# Side-chain edits in a minibinder against acyl carrier protein

Target, acyl carrier protein: MSIDSTAPTPAPGPASDGFTLDDYVRFVNDEIGMPLAPEQVAADFDELPDWDSLYLLKLVTALEPAIGRKVPVGKVLEARSLKEIYELAVTG

Starting binder, 68 residues: MKEKLLRMIEEIMPFASPKAKRQLRRLRKYLLEEAPYFNENIFEIFRQILAFMFRREARRAGLYHLLQ

Predicted structure:
Amino acid sequence: MSIDSTAPTPAPGPASDGFTLDDYVRFVNDEIGMPLAPEQVAADFDELPDWDSLYLLKLVTALEPAIGRKVPVGKVLEARSLKEIYELAVTG
Amino acid sequence: MKEKLLRMIEEIMPFASPKAKRQLRRLRKYLLEEAPYFNENIFEIFRQILAFMFRREARRAGLYHLLQ
Repeated sequence: MSIDSTAPTPAPGPASDGFTLDDYVRFVNDEIGMPLAPEQVAADFDELPDWDSLYLLKLVTALEPAIGRKVPVGKVLEARSLKEIYELAVTG
Repeated sequence: MKEKLLRMIEEIMPFASPKAKRQLRRLRKYLLEEAPYFNENIFEIFRQILAFMFRREARRAGLYHLLQ
């Protein structure tokens, strides 16, 4: 079986076992209410005309309970794309 | 603690451009109507957004302590 599935999970931190990028895109659409296509997740915020401070607030406040960990707001404020915010959130 | 954020928004508002005013009104509405689970963590996130994204307006309003 391709699944030495009981193999140790060394706490690698990759998103594939937990909150994935696909989960995040769905989350932004459903919870934040900002329309987002998967290909837009890496786009610079300058290319997202709907992005604003309210969406940022809603995203950060909703992400923490969704992933069960604190989001580093100081670093998030410097992010240039939604993908960067995702990476900061899942790695901490 | 909401009252502090509401006051900050009201004090910043006169110095905001039309675009910034729209954002501040959206934030104010959210604070009043859509943020039922307000706590110290949400307050701090909100404050940091105001201090970072509206720092020019806060400076013009004389709210330098928010800028840290």

The site on the target was mostly helical. Leu54, Leu56, Leu57, Val60, Val73 and Leu77 formed a hydrophobic surface, accompanied by polar Ser53 and Thr61 and charged Asp52, Lys58, Glu64 and Lys70. The binder met it with helix 2, which carried positions 23, 26, 27 and 30, and helix 3, whose contacting residues ran from position 41 to 54.

Every structure here, and every gain, loss or lack of change, was computed rather than measured. Each mutant was built on the best design up to that point, the incumbent, and compared with it. All edits were made in the binder.

## Leu27 to Phe and Asn41 to His

With Leu27 to Phe and Asn41 to His, the modelled interface deteriorated. Phe27 kept the leucine's contacts with target Ser53 and Leu54 but lost Leu57. His41 still hydrogen-bonded to target Glu64, though no longer to Lys70. Either loss could have mattered, and the starting design remained the incumbent.

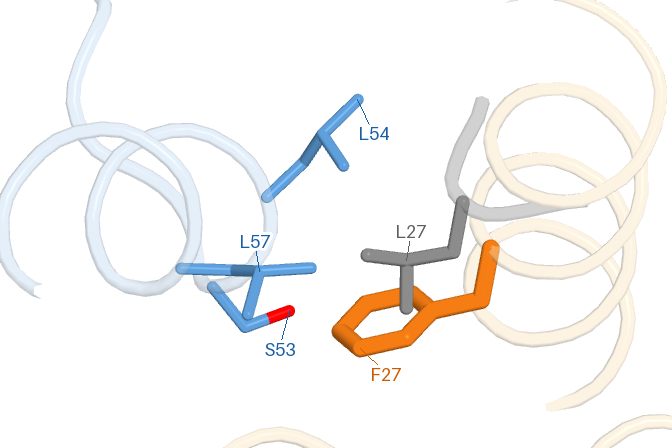
Leu27 to Phe, with the old side chain in gray, the new one in orange, and target Ser53, Leu54 and Leu57 in blue. Throughout, dashed lines are the polar contacts of just the one model drawn; the description keeps to bonds found in a majority of the models.

## Ile49 to Phe

Ile49 to Phe made the modelled interface deteriorate. Like the isoleucine, the ring lay against target Leu56 and Leu57, and it also reached Ser53. However, binder Leu27 lost touch with target Leu54, and binder Phe54 with target Ser53. The extra bulk may have unsettled the neighbouring packing.

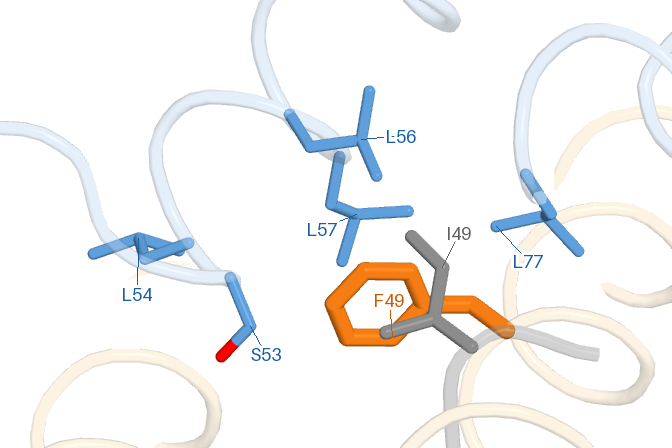
Ile49 to Phe, with target Ser53, Leu54, Leu56, Leu57 and Leu77.

## Tyr30 to Leu and Ile49 to Leu

Tyr30 to Leu and Ile49 to Leu together caused a sharp deterioration of the modelled interface. Tyr30 had covered target Leu54, Leu57 and Lys58, while Ile49 had met Leu56 and Leu57. The mutant could not be placed reliably on the target, so its contacts were unknown. Since both replacements were hydrophobic, shape or size probably mattered at one or both positions.

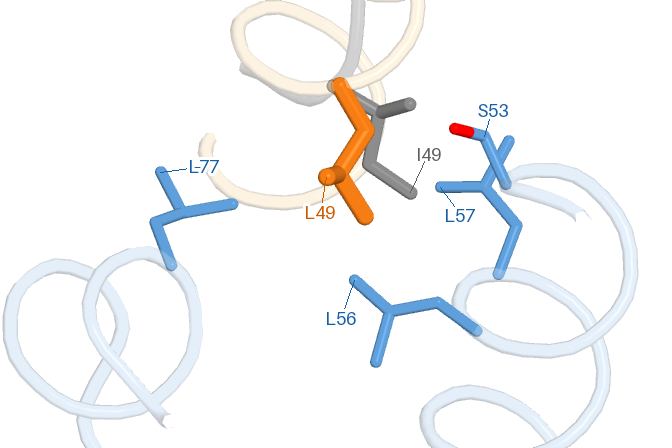
Ile49 to Leu, with target Ser53, Leu56, Leu57 and Leu77.

## Arg26 to Glu and Asn41 to Tyr

After Arg26 to Glu and Asn41 to Tyr, the modelled interface deteriorated. Reversing the charge at 26 removed a salt bridge to target Asp52 and left only a glancing contact with Leu54. Tyr41 kept a hydrogen bond to target Glu64 but not Lys70, and binder Gln23 lost one to target Ser53. The missing salt bridge was a plausible cause, though it was not isolated.

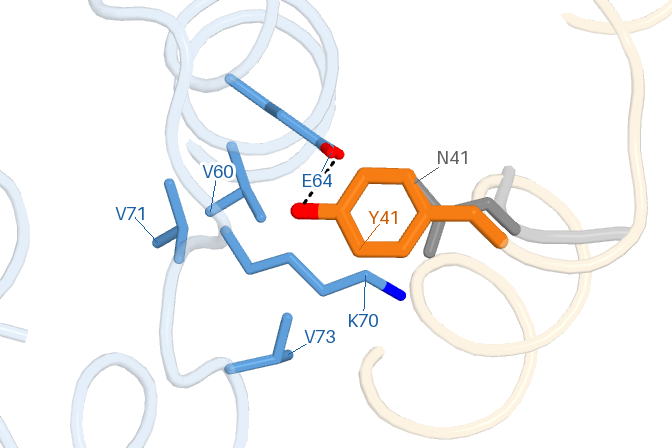
Asn41 to Tyr, with target Val60, Glu64, Lys70, Val71 and Val73.

## Phe46 to Leu

Phe46 to Leu left the modelled interface essentially unchanged. Both side chains rested against target Leu57, which suggested that this contact did not require an aromatic ring. The edit was not carried forward.

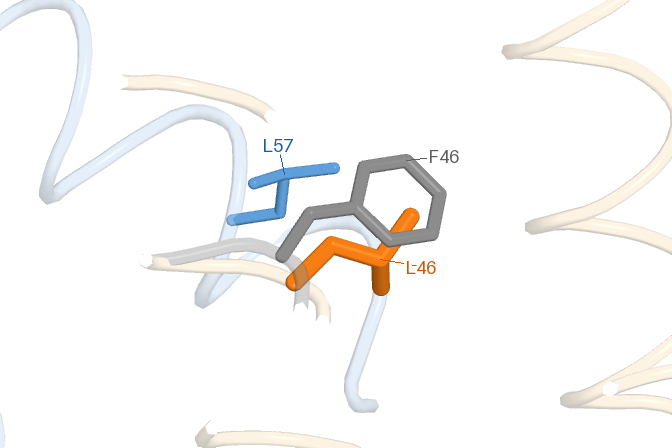
Phe46 to Leu, beside target Leu57.

## Arg26 to Tyr and Leu27 to Met

In the mutant carrying Arg26 to Tyr and Leu27 to Met, the modelled interface deteriorated severely. Arg26 had paired with target Asp52, and Leu27 had sat against Ser53, Leu54 and Leu57. A neutral tyrosine cannot form that salt bridge, and methionine is more flexible than leucine, but the mutant's placement was too uncertain to support either explanation.

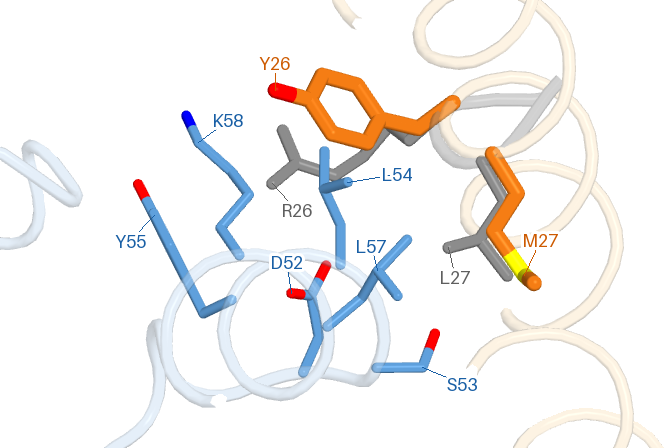
Arg26 to Tyr and Leu27 to Met, overlaid on the earlier design's pose, with target Asp52, Ser53, Leu54 and Leu57.

## Asn41 to Arg

With Asn41 to Arg, the modelled interface improved. The asparagine had hydrogen-bonded to target Glu64 and Lys70. Arginine formed a salt bridge with Glu64, lay along Lys70 and hydrogen-bonded to the backbone of target Val71. Its length and charged guanidinium group probably suited the span between the target's helix and loop, outweighing the lost contact between binder Ile45 and target Val73. This mutant became the incumbent.

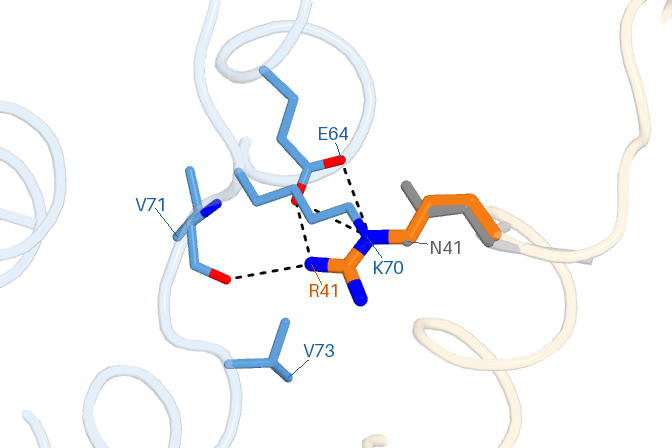
Asn41 to Arg, with target Glu64, Lys70, Val71 and Val73.

## Tyr30 to Trp and Phe46 to Ala

Tyr30 to Trp, paired with Phe46 to Ala, improved the modelled interface. Trp30 kept target Leu54 and Leu57 but gave up Lys58, and Ala46 still touched Leu57. Binder Ile45 gained contact with target Leu57 and Val73, while binder Phe54 left target Ser53. A smaller residue at 46 may have let helix 3 settle more favorably, but neither edit could be credited alone. Both entered the incumbent.

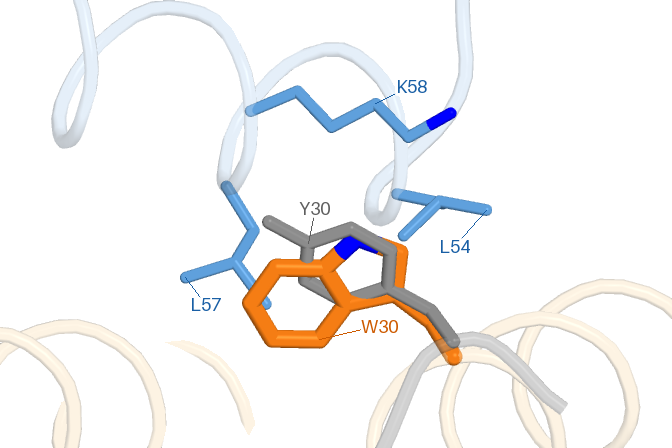
Tyr30 to Trp, with target Leu54, Leu57 and Lys58.

## Arg41 to Tyr and Ala46 to Thr

Arg41 to Tyr with Ala46 to Thr brought a large deterioration in the modelled interface. Tyr41 hydrogen-bonded to target Glu64 and the Val60 backbone and leaned on Thr61, but the salt bridge and the loop contacts at Lys70 and Val71 were gone. Thr46 still met target Leu57, and binder Ile42 lost target Thr61. The contact changes pointed mainly toward position 41.

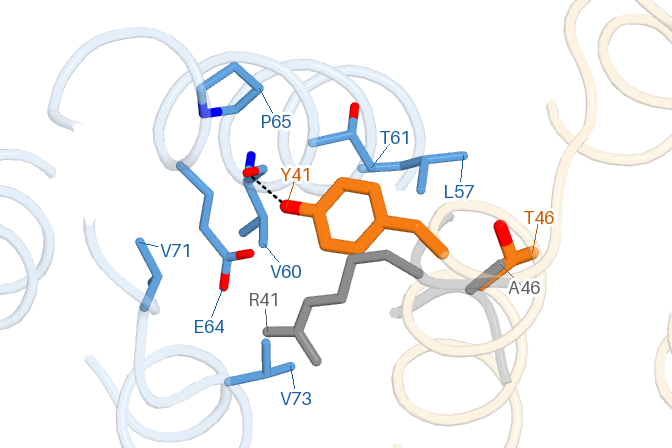
Arg41 to Tyr and Ala46 to Thr, with target Leu57, Val60, Thr61, Glu64 and Val71.

## Arg41 to Lys and Ile42 to His

When Arg41 to Lys was combined with Ile42 to His, the modelled interface deteriorated greatly. Lysine kept the positive charge, yet only grazed target Glu64 and lost the loop contacts. His42 stayed against target Thr61, and binder Gln23 lost its hydrogen bond to the target's Ser53 backbone. Charge alone may have been insufficient at 41, although the more polar residue at 42 could also have been responsible.

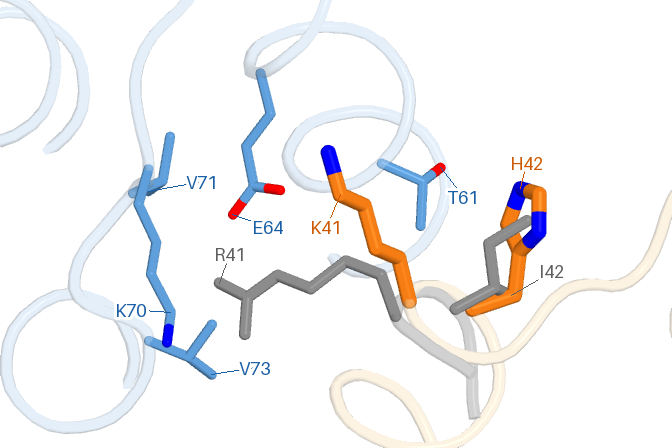
Arg41 to Lys and Ile42 to His, with target Thr61, Glu64, Lys70 and Val71.

## Gln48 to Ala

Gln48 to Ala made little difference to the modelled interface. The glutamine had rested on target Val73, whereas alanine merely brushed Val73 and Leu77. Binder Ile45 also lost Val73. The glutamine's contact therefore appeared dispensable, but with no gain from the edit, the incumbent kept Gln48.

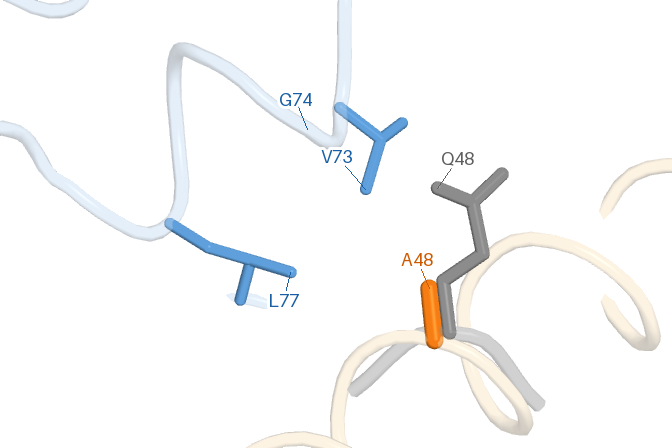
Gln48 to Ala, with target Val73, Gly74 and Leu77.

## Arg26 to Lys and Arg41 to Phe

Following Arg26 to Lys and Arg41 to Phe, the modelled interface deteriorated sharply. Lys26 preserved the salt bridge to target Asp52 but lost Leu54. Phe41 lay against target Thr61 and Glu64, with no polar group to replace the arginine's bonds. Binder Gln23 also lost a hydrogen bond to target Ser53, and binder Ile45 parted from target Val73. Both edits may have contributed.

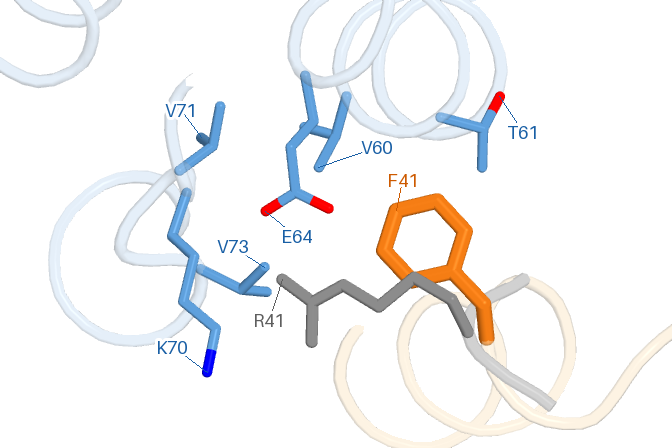
Arg41 to Phe, with target Thr61, Glu64, Lys70 and Val71.

## Arg41 to Glu

Arg41 to Glu caused the modelled interface to deteriorate severely. Glutamate made a salt bridge to target Lys70, but it placed a negative charge beside Glu64, the arginine's former partner, and lost the hydrogen bond to the Val71 backbone. The new ion pair apparently could not offset the repulsion and the missing bonds.

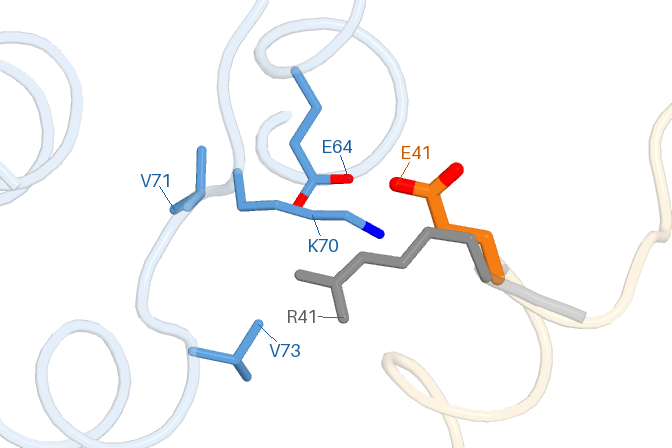
Arg41 to Glu, with target Glu64, Lys70, Val71 and Val73.

## Arg41 to Tyr

Arg41 to Tyr, this time alone, produced a large deterioration of the modelled interface. Tyrosine again engaged target Val60, Thr61 and Glu64 at the expense of the salt bridge and loop contacts. The edit was thus costly even without Thr46. Hydrogen bonds to the target's helix seemed a poor substitute for arginine's link between helix and loop.

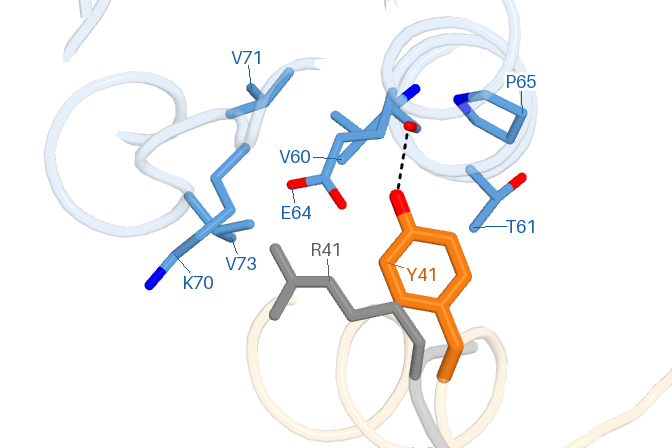
Arg41 to Tyr, with target Val60, Thr61, Glu64, Lys70 and Val71.

## Trp30 to Tyr and Asn39 to Thr

After Trp30 to Tyr and Asn39 to Thr, the modelled interface improved. The restored tyrosine kept target Leu54 and Leu57 and regained Lys58. Position 39, in a binder loop, had no persistent target contact with either side chain. The gain could have come from the recovered contact or from an indirect effect of the loop, so tyrosine was not shown to be better than tryptophan. Both edits were carried forward.

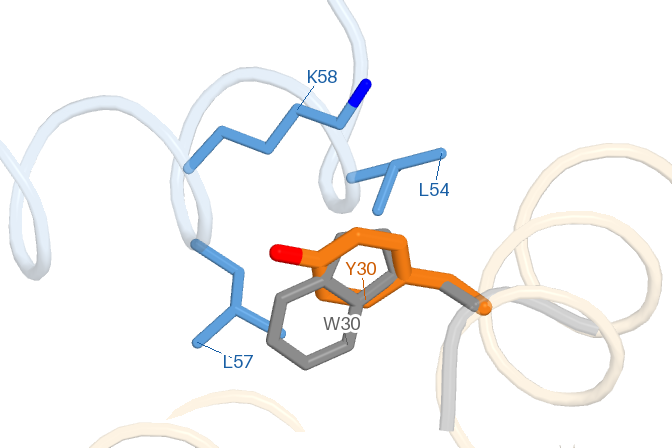
Trp30 to Tyr, with target Leu54, Leu57 and Lys58.

## Gln48 to Ile

With Gln48 to Ile, the modelled interface deteriorated greatly. Isoleucine touched target Val73 as glutamine had, and binder Phe54 regained target Ser53, so the contacts did not explain the result. One possibility is that a beta-branched side chain, bulky near the backbone, fitted this point in the helix less well than glutamine or alanine.

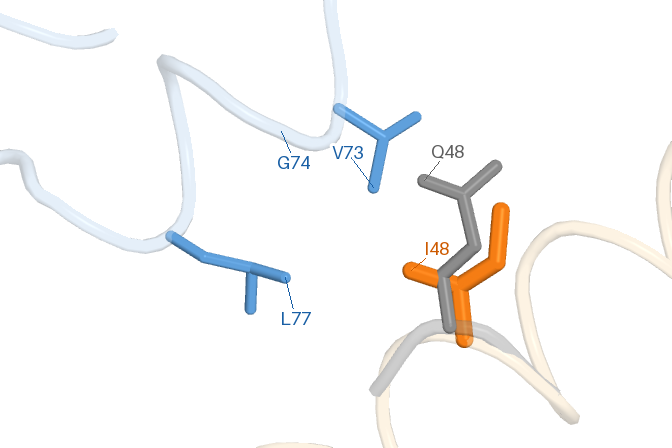
Gln48 to Ile, with target Val73, Gly74 and Leu77.

## Gln23 to Leu and Gln48 to Val

Gln23 to Leu and Gln48 to Val led to a severe deterioration of the modelled interface. Leu23 lacked the glutamine's hydrogen bonds to target Ser53 and only skimmed that region, while Val48 kept target Val73. Contacts shifted along both binder helices: Leu27 traded target Ser53 for Leu57, Tyr30 hydrogen-bonded to target Thr61, Ile42 reached target Pro65, and Ile45 lost target Leu57 and Thr61. Beta-branching at 48 may again have been a burden, but the edits were not separated.

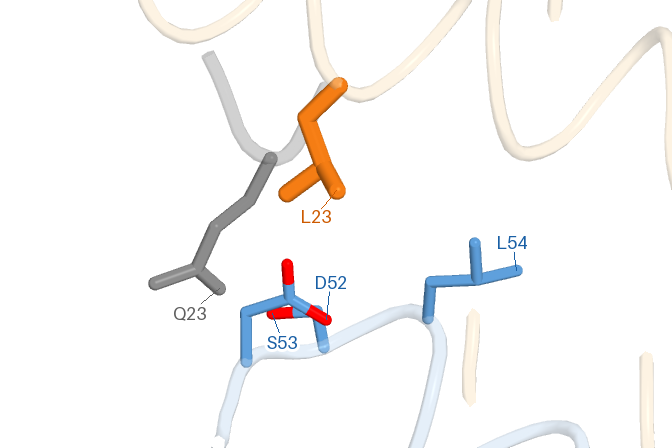
Gln23 to Leu, with target Asp52, Ser53 and Leu54.

## Gln23 to Glu

After Gln23 to Glu, the modelled interface held about steady. Glutamate stayed against target Asp52 despite their like charges, and the hydrogen bonds to Ser53 disappeared. The contacts did not account for this tolerance, though it suggested that those bonds were not essential. The incumbent retained Gln23.

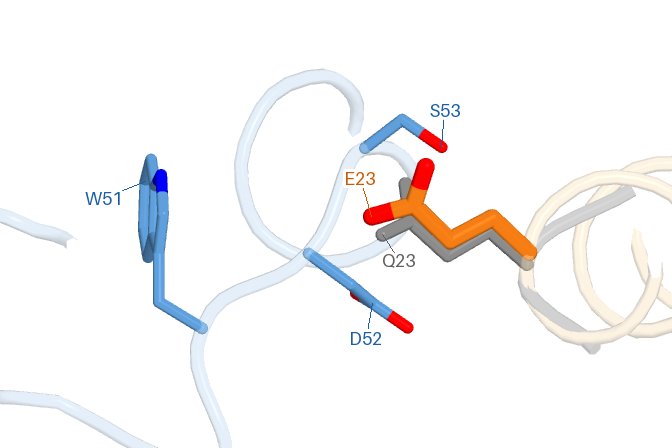
Gln23 to Glu, with target Trp51, Asp52 and Ser53.

## The best design: Asn39 to Thr, Asn41 to Arg and Phe46 to Ala

Sequence of the last incumbent: MKEKLLRMIEEIMPFASPKAKRQLRRLRKYLLEEAPYFTERIFEIARQILAFMFRREARRAGLYHLLQ

Its modelled interface was greatly improved over that of the starting binder and was predicted with confidence. Of its three edits, only Asn41 to Arg had been assessed alone.

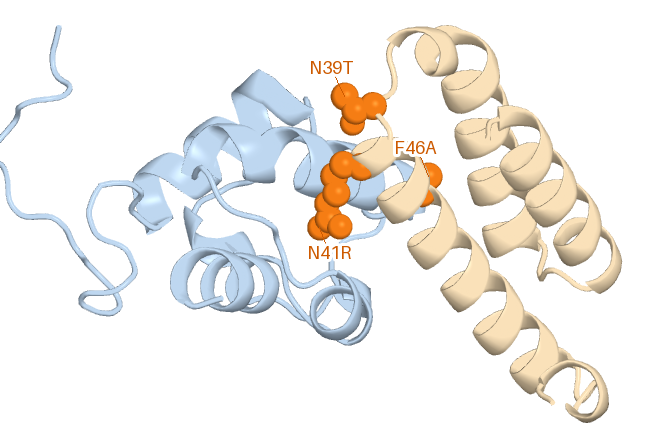
The whole final complex, with the target in pale blue, the binder in pale orange, and the side chains that differ from the start as orange spheres.

## What this target wants from a binder

The predictions most clearly favored arginine at binder position 41, where it linked target Glu64 to the Lys70–Val71 loop. Tyrosine and glutamate were far poorer there, as were mutants carrying lysine or phenylalanine alongside another edit. Arginine at 26, facing target Asp52 and Leu54, also appeared worth keeping, although that evidence came only from paired edits.

Between these charged contacts, the favored designs covered the hydrophobic surface around target Leu57 with binder Leu27, an aromatic residue at 30, and isoleucines at 42, 45 and 49. Binder Phe52 and Met53 met target Leu77 and Ser53 respectively, but, like Ile45, were never varied. Position 46 could be as small as alanine, position 23 accepted glutamine or glutamate, and position 48 accepted glutamine or alanine.

The predictions argued against replacing Arg41, enlarging Ile49 to phenylalanine, putting leucine at both 30 and 49, and placing isoleucine, or possibly any beta-branched residue, at 48.